# Mutating a minibinder against YggL

The target was the 50S ribosome-binding protein YggL from Hymenobacter.

Target sequence: MKKRLRKKLRLREFKTRQWWMNCKFHPGLTEGRADEVKEIFSAFANAQGLFVFRAGSAEGYAFILDGSQHYKTPTEEQRLILTSFLQSLPEVASIEDKGLGYL

Starting binder sequence: EKKEFEIEFEFKFKDGKIYRLIIVIKDGNFEFKEIDENLRPLKKLIEKIIKKVLSKIKTIPPENLDEVLGILKFYIKEIIEEAEQ

The predicted pose of the binder on its target:
């Protein structure tokens, strides 16, 4: 397969990696407050140039963070800034950094 | 209520187009909480993919919510990209 076709189809060396990260909230957190925390984190990630996909509830959220361009992987600096920010939030009980992955 | 969770997608493309979609999953069923007007022609295809993914999950909510998020993100993005060509 030609290099240009692989780039167009995002295969092999042109497939960007996304950052996979989950958090859990402290027990008893309201759905409304969990939603606020999710939005605060997502807005901060957007300010760092990352798109955010998310799924969860008042118990916690799973996040996939994607570079602002199709061929960009989130940098180590971006990941450290965002991890530190999320850990700083009083509602967050724990974080699971699942690393970089494809999908 | 307690077995209810929300999956939110926001696909941003280089040309500045944004496609937003929110689904709520409860007891193995889903409904759209929000679907971007630009996704309306693709709604049935998106429904088919969501149903197929959910049919393969034995536990609701799934133990690996991030896996469901990732799989749906991948296939829904593929549907949008193919329609844009």
């Amino acid at each position: 397969m030609k290099k240009r076709l692989r780039k167009k189809l995002r295969l092999r060396e042109f497939k960007t990696r996304q950052w996979w990260m989950n958090c859990k909230f402290h027990p008893g957190l309201t759905e409304g407050r969990a939603d606020e925390v999710k939005e605060i984190f997502s807005a901060f990630a957007n300010a760092q140039g990352l798109f955010v996909f998310r799924a969860g509830s008042a118990e916690g959220y799973a996040f996939i963070l994607d570079g602002s361009q199709h061929y960009k992987t989130p940098t180590e600096e971006q990941r450290l800034i965002l991890t530190s920010f999320l850990q700083s939030l009083p509602e967050v009980a724990s974080i699971e950094d699942k690393g970089l992955g494809y999908l | 209520e307690k077995k209810e969770f929300e999956i939110e997608f926001e696909f941003k493309f280089k040309d500045g187009k944004i496609y937003r979609l929110i689904i709520v999953i409860k007891d193995g069923n889903f409904e759209f909480k929000e679907i971007d007007e630009n996704l309306r022609p693709l709604k049935k295809l998106i429904e088919k993919i969501i149903k197929k993914v959910l049919s393969k999950i034995k536990t609701i909510p799934p133990e690996n919510l991030d896996e469901v998020l990732g799989i749906l993100k991948f296939y829904i993005k593929e549907i949008i990209e193919e329609a844009e060509q």

All structures and binding outcomes here were computed, and none has been tested by experiment.

## 1. E6R and E8S

Combining E6R and E8S gave a far poorer predicted binder than the starting design, which remained the parent, or best design so far. In the binder's first strand, E6 and E8 had formed salt bridges with target K38, and E8 another with target R54. Their backbones were hydrogen-bonded to target G56 and R54, respectively. The variant could not be placed reliably on the target, perhaps because acidic side chains suit these basic neighbors better.

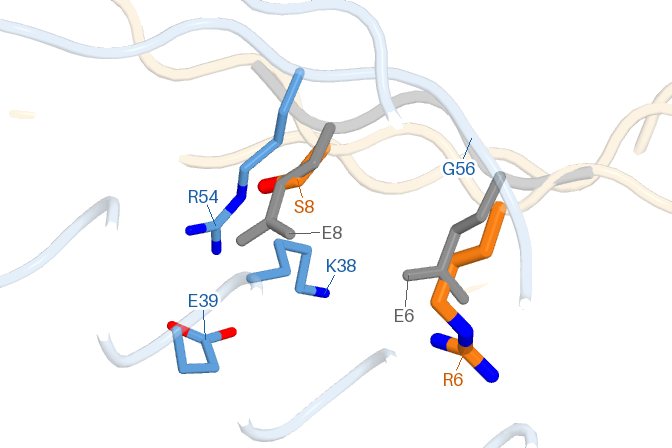
E6R and E8S overlaid on the parent's pose near target K38, E39, R54 and G56, with old side chains gray, new ones orange and target residues blue. Dashes in these pictures mark polar contacts in a single prediction; the text goes by what most predictions agree on, which may be fewer bonds.

## 2. F5Q

The F5Q variant scored far below the parent, with no dependable binding position. Binder F5, in the first strand, had only grazed target G56 and S57, too little to explain the drop. Its aromatic ring may have supported the binder's own fold.

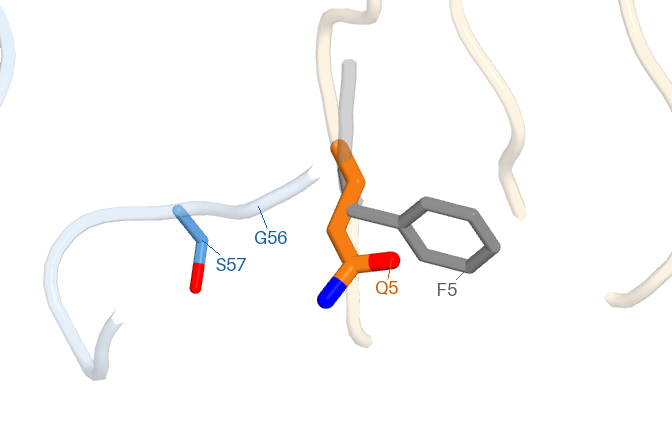
F5Q overlaid on the parent's pose beside target G56 and S57.

## 3. E10L and L69I

With E10L and L69I, the binder was much less likely to bind, by the model, and its placement was uncertain. Binder E10 had hardly reached target F53, whereas L69, in the second helix, had rested against target F53, R54, A55 and I64. Isoleucine branches closer to the backbone and might fit there poorly, but either mutation could have been responsible.

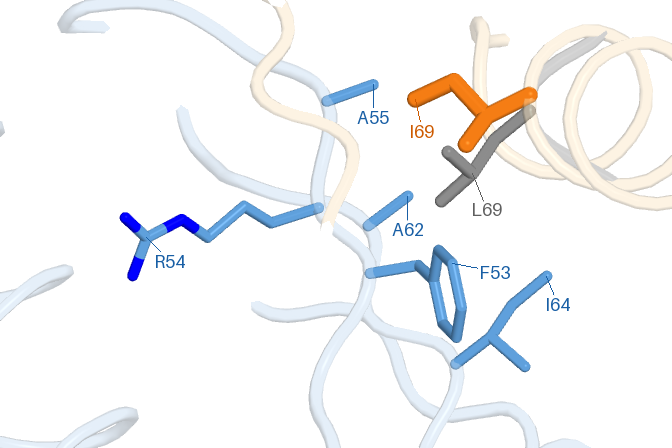
L69I overlaid on the parent's pose among target F53, R54, A55 and I64.

## 4. E10I

On its own, E10I was predicted to be very harmful, and no convincing complex emerged. The glutamate's marginal contact with target F53 did not explain this. Position 10 of the binder may need a polar side chain, which would also fit the result with leucine.

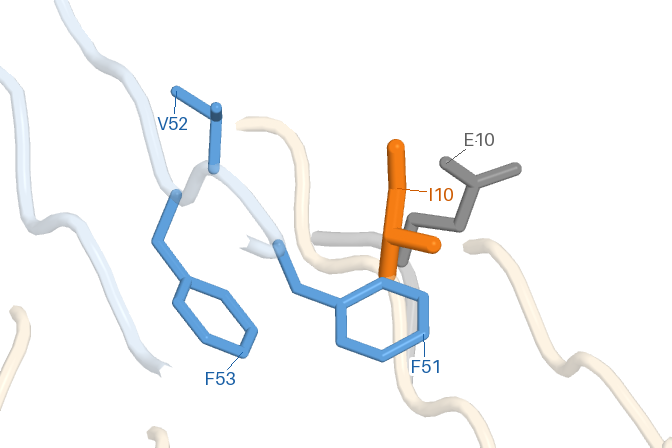
E10I beside target F51, V52 and F53.

## 5. E6Y and I7D

The variant carrying E6Y and I7D scored far below the parent and lacked a reliable docking position. Tyrosine could not reproduce the salt bridge from binder E6 to target K38, and aspartate put a charge where binder I7 had packed against target A55. Burying a charge is usually costly, although the two effects were not separated.

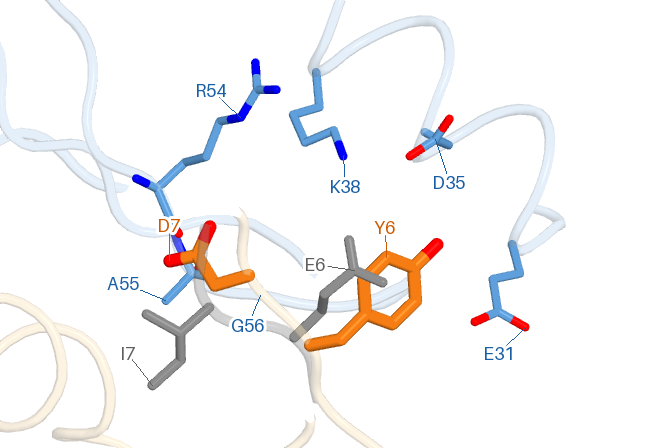
E6Y and I7D overlaid on the parent's pose near target D35, K38, A55 and G56.

## 6. E6N and L69K

Together, E6N and L69K made a much poorer predicted binder, whose position on the target was unresolved. Asparagine removed the charge that had paired with target K38, while lysine brought a charge to the largely nonpolar patch of target F53, A55 and I64. Either could plausibly have disrupted the interface.

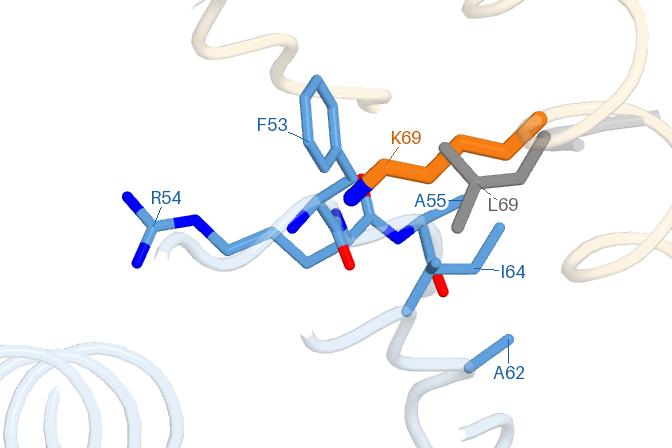
L69K overlaid on the parent's pose among target F53, R54, A55 and I64.

## 7. I57F

The I57F mutation was predicted to be helpful, and this variant became the parent. Neither side chain at this binder loop position made steady contact with the target. Elsewhere, binder K3 gained a salt bridge with target E59, and binder E10 a hydrogen bond to target N46. The benefit was presumably indirect, perhaps through the binder's internal packing.

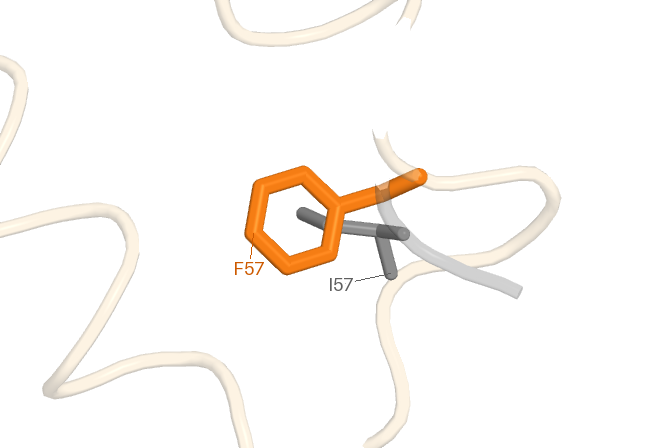
I57F, with no target residue near enough to be drawn.

## 8. I7M and K73M

Adding I7M and K73M left the design far less likely to bind, by the model. Binder M7 packed against target A55 as isoleucine had. In the second helix, K73 had hydrogen-bonded to target Q18, paired with target D66 and lain against target F53 and I64. Methionine touched only target F53 and L103, and the bond from binder E10 to target N46 also vanished. Losing the lysine's polar interactions was the likelier cause.

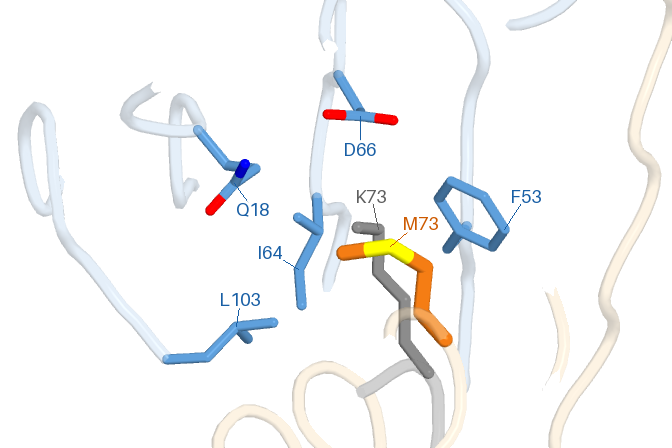
K73M among target Q18, F53, I64, D66 and L103.

## 9. F74Y and K77Q

The F74Y and K77Q variant scored about level with the parent and was not carried forward. In the binder's second helix, Y74 kept an aromatic ring against target L103. Q77 gave up only the lysine's faint contact with target D66, so little changed at the interface.

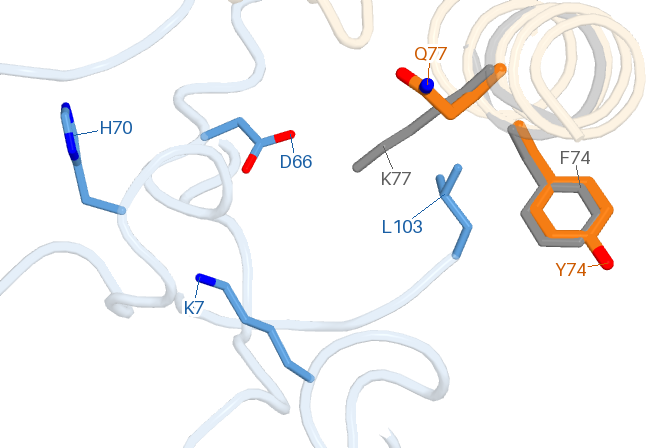
F74Y and K77Q near target K7, D66, H70 and L103.

## 10. K12T and K73M

Pairing K12T with K73M was predicted to be severely harmful, leaving no trustworthy binding position. Threonine shortened a binder strand residue that had lain against target F51, and methionine again removed the charge that had met target Q18 and D66. Two large drops sharing K73M cast suspicion on that mutation without isolating it.

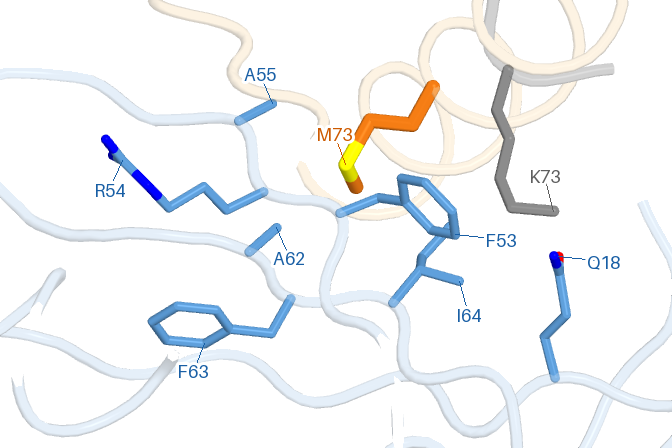
K73M with target Q18, F53, A55 and I64.

## 11. I7M and P62F

The combination of I7M and P62F scored above the parent and replaced it. Binder M7 preserved the contact with target A55. In the second helix, P62 had made no lasting target contact, but F62 packed against target N22, K24, G60 and Y61. Binder F5 also settled against target G56. The broad aromatic contact offered the most obvious explanation, though neither mutation was tried alone. Evidently M7 could be accommodated, adding to the suspicion on K73M.

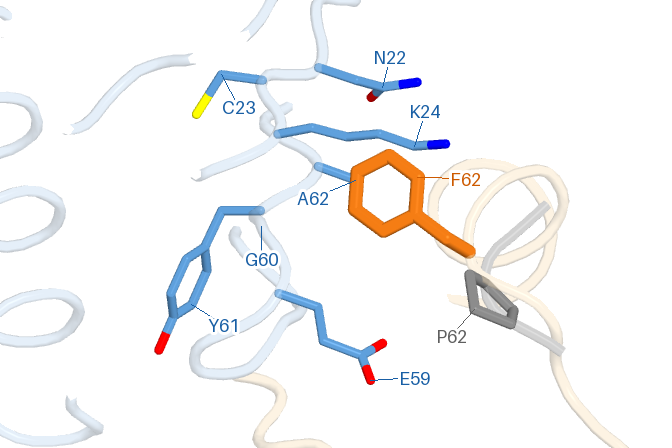
P62F beside target N22, K24, G60 and Y61.

## 12. K73H

K73H alone produced a poorer predicted binder. Histidine touched target F53 and L103 but lost the lysine's interactions with target Q18, I64 and D66. Binder F9 and F11 also stopped packing against target F53, as did binder F74 against target L103. Like methionine, histidine probably could not replace a long side chain with a positively charged tip.

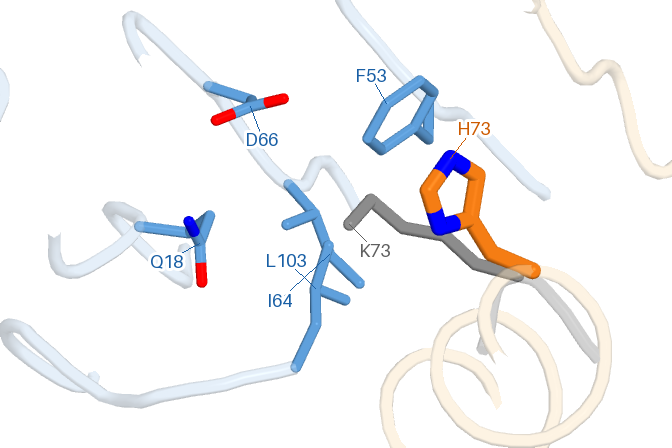
K73H among target Q18, F53, I64, D66 and L103.

## 13. E6K and D66F

With E6K and D66F, the variant scored below the parent. Binder K6 kept the backbone hydrogen bond to target G56 and paired with target D35, but now faced the like charge of target K38. In the second helix, binder D66 had touched target W20 and formed a salt bridge with target K98. Phenylalanine spread across target W20, M21, N22, A62 and K98, while binder K73 lost its bond to target Q18. The added packing apparently did not offset the lost polar interactions.

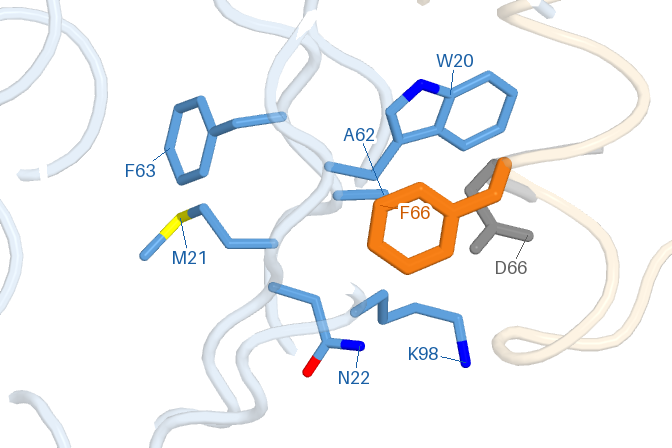
D66F beside target W20, M21, N22, A62 and K98.

## 14. F13A

F13A was predicted to be harmless but brought no gain, so the parent stayed. Binder F13, in the first strand, had only brushed target Q69, and alanine made no steady contact. The ring seemed dispensable.

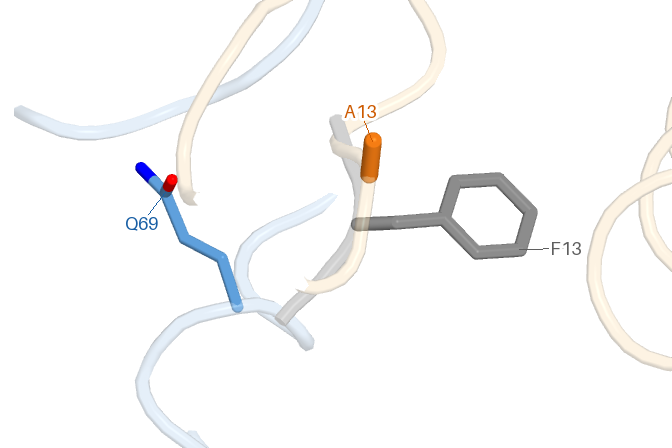
F13A near target Q69.

## 15. E10R and F13M

A variant with E10R and F13M was about as likely to bind as the parent, by the model, and was set aside. Binder E10 had by now only glancing contacts with target F51, V52 and F53. Arginine came near the like charge of target R54, while binder M13 lost the slight contact with target Q69. Tolerance of a charge reversal suggested that polarity mattered more than charge at position 10, although isoleucine and leucine had been tried in an earlier parent.

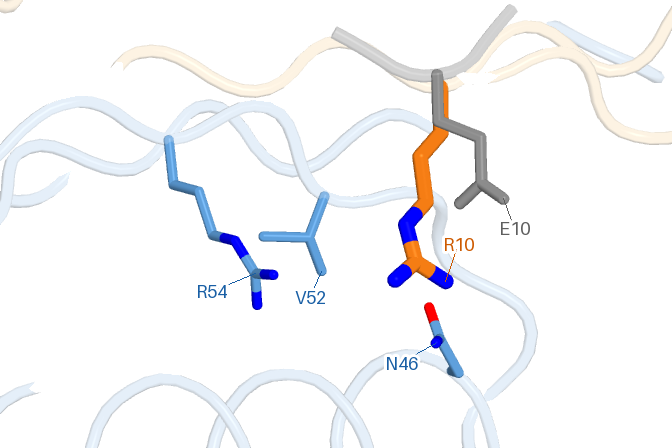
E10R near target N46, V52 and R54.

## 16. F11A and F74V

Introducing F11A and F74V gave a poorer predicted binder. Binder F11, in the first strand, had packed against target F53, whereas alanine merely skimmed target F51. Binder V74 still reached target L103. Removing both rings may have thinned the packing at the interface or within the binder.

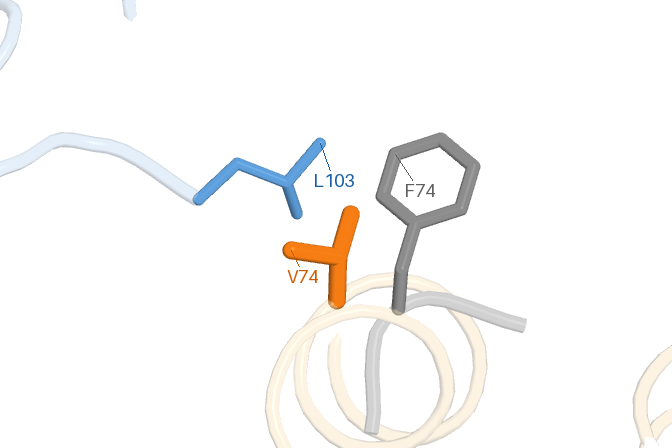
F74V beside target L103.

## 17. E10Q and F11L

Together, E10Q and F11L were predicted to be helpful, and the variant became the parent. Where glutamate had made only light contacts, binder Q10 hydrogen-bonded to target N46, packed against target V52 and bonded to its backbone, including through a backbone-to-backbone link. Binder L11 had less contact with target F53 than phenylalanine had, while binder K77 gained a salt bridge with target D66. Glutamine's amide can both donate and accept hydrogen bonds, which may suit this strand edge, but its contribution was not isolated.

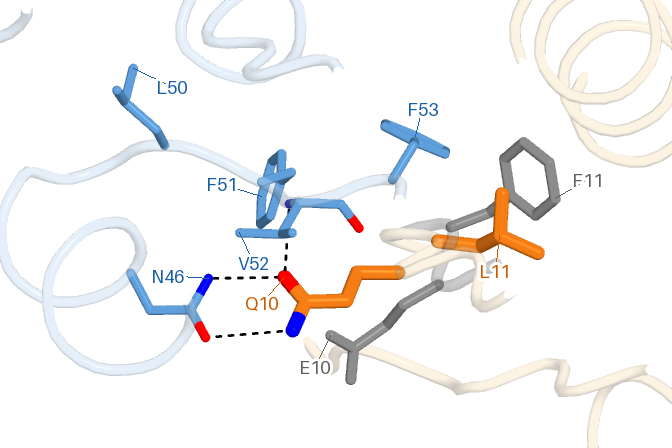
E10Q and F11L near target N46, F51, V52 and F53.

## 18. K77E

The K77E variant scored much the same as the parent and was not kept. It replaced the salt bridge from binder K77 to target D66 with a pairing of like charges. The contacts did not explain this tolerance, but the bridge apparently contributed little.

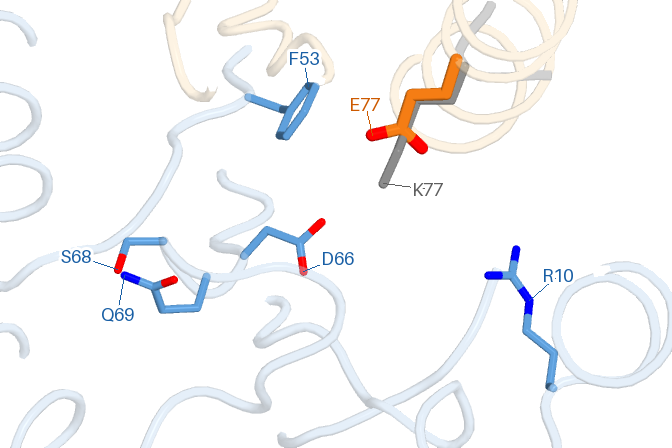
K77E near target R10, F53, D66, S68 and Q69.

## 19. K12P and Q85N

K12P with Q85N was predicted to be neutral, leaving the parent in place. Binder P12 retained the lysine's packing against target F51 and Q69, even though proline often disturbs strands. At the binder's C-terminus, the shorter N85 barely reached target R4, against which glutamine had rested.

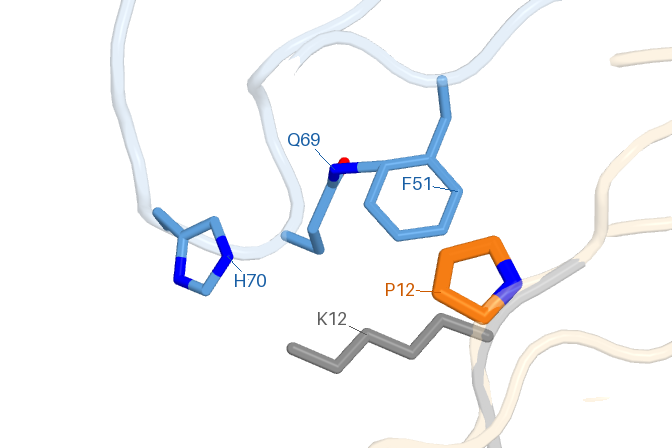
K12P beside target F51, Q69 and H70.

## The final design and what the target favors

The best design was variant 17, which carried I7M, E10Q, F11L, I57F and P62F. It was a far better predicted binder than the starting design, with a confidently modeled interface.

Final binder sequence: EKKEFEMEFQLKFKDGKIYRLIIVIKDGNFEFKEIDENLRPLKKLIEKIIKKVLSKFKTIPFENLDEVLGILKFYIKEIIEEAEQ

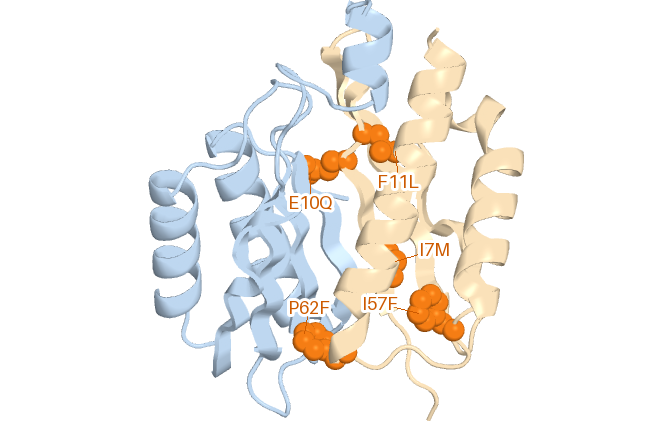
The final complex, with the target pale blue, the binder pale orange and side chains that differ from the start shown as orange spheres.

The predictions favored a binder strand hydrogen-bonded along target V52, R54 and G56. On that strand, they favored glutamates at positions 6 and 8, facing target K38 and R54, a nonpolar residue at 7 against target A55, and a polar residue at 10. The best design had glutamine there, reaching target N46 and V52.

In the binder's second helix, the favored arrangement placed phenylalanine at 62 against target N22, K24, G60 and Y61, aspartate at 66 beside target K98, and leucine at 69 over target F53, A55 and I64. Lysine at 73 combined packing with a hydrogen bond to target Q18. Binder F5 and F57 were also worth keeping, despite little or no target contact, while positions 13 and 77 tolerated change.

The clearest mutations to avoid, each tried alone, were F5Q, E10I and K73H. Evidence from paired mutations also argued, less directly, against removing the acids at binder positions 6, 8 and 66, placing charges at 7 or 69, and shrinking both 11 and 74.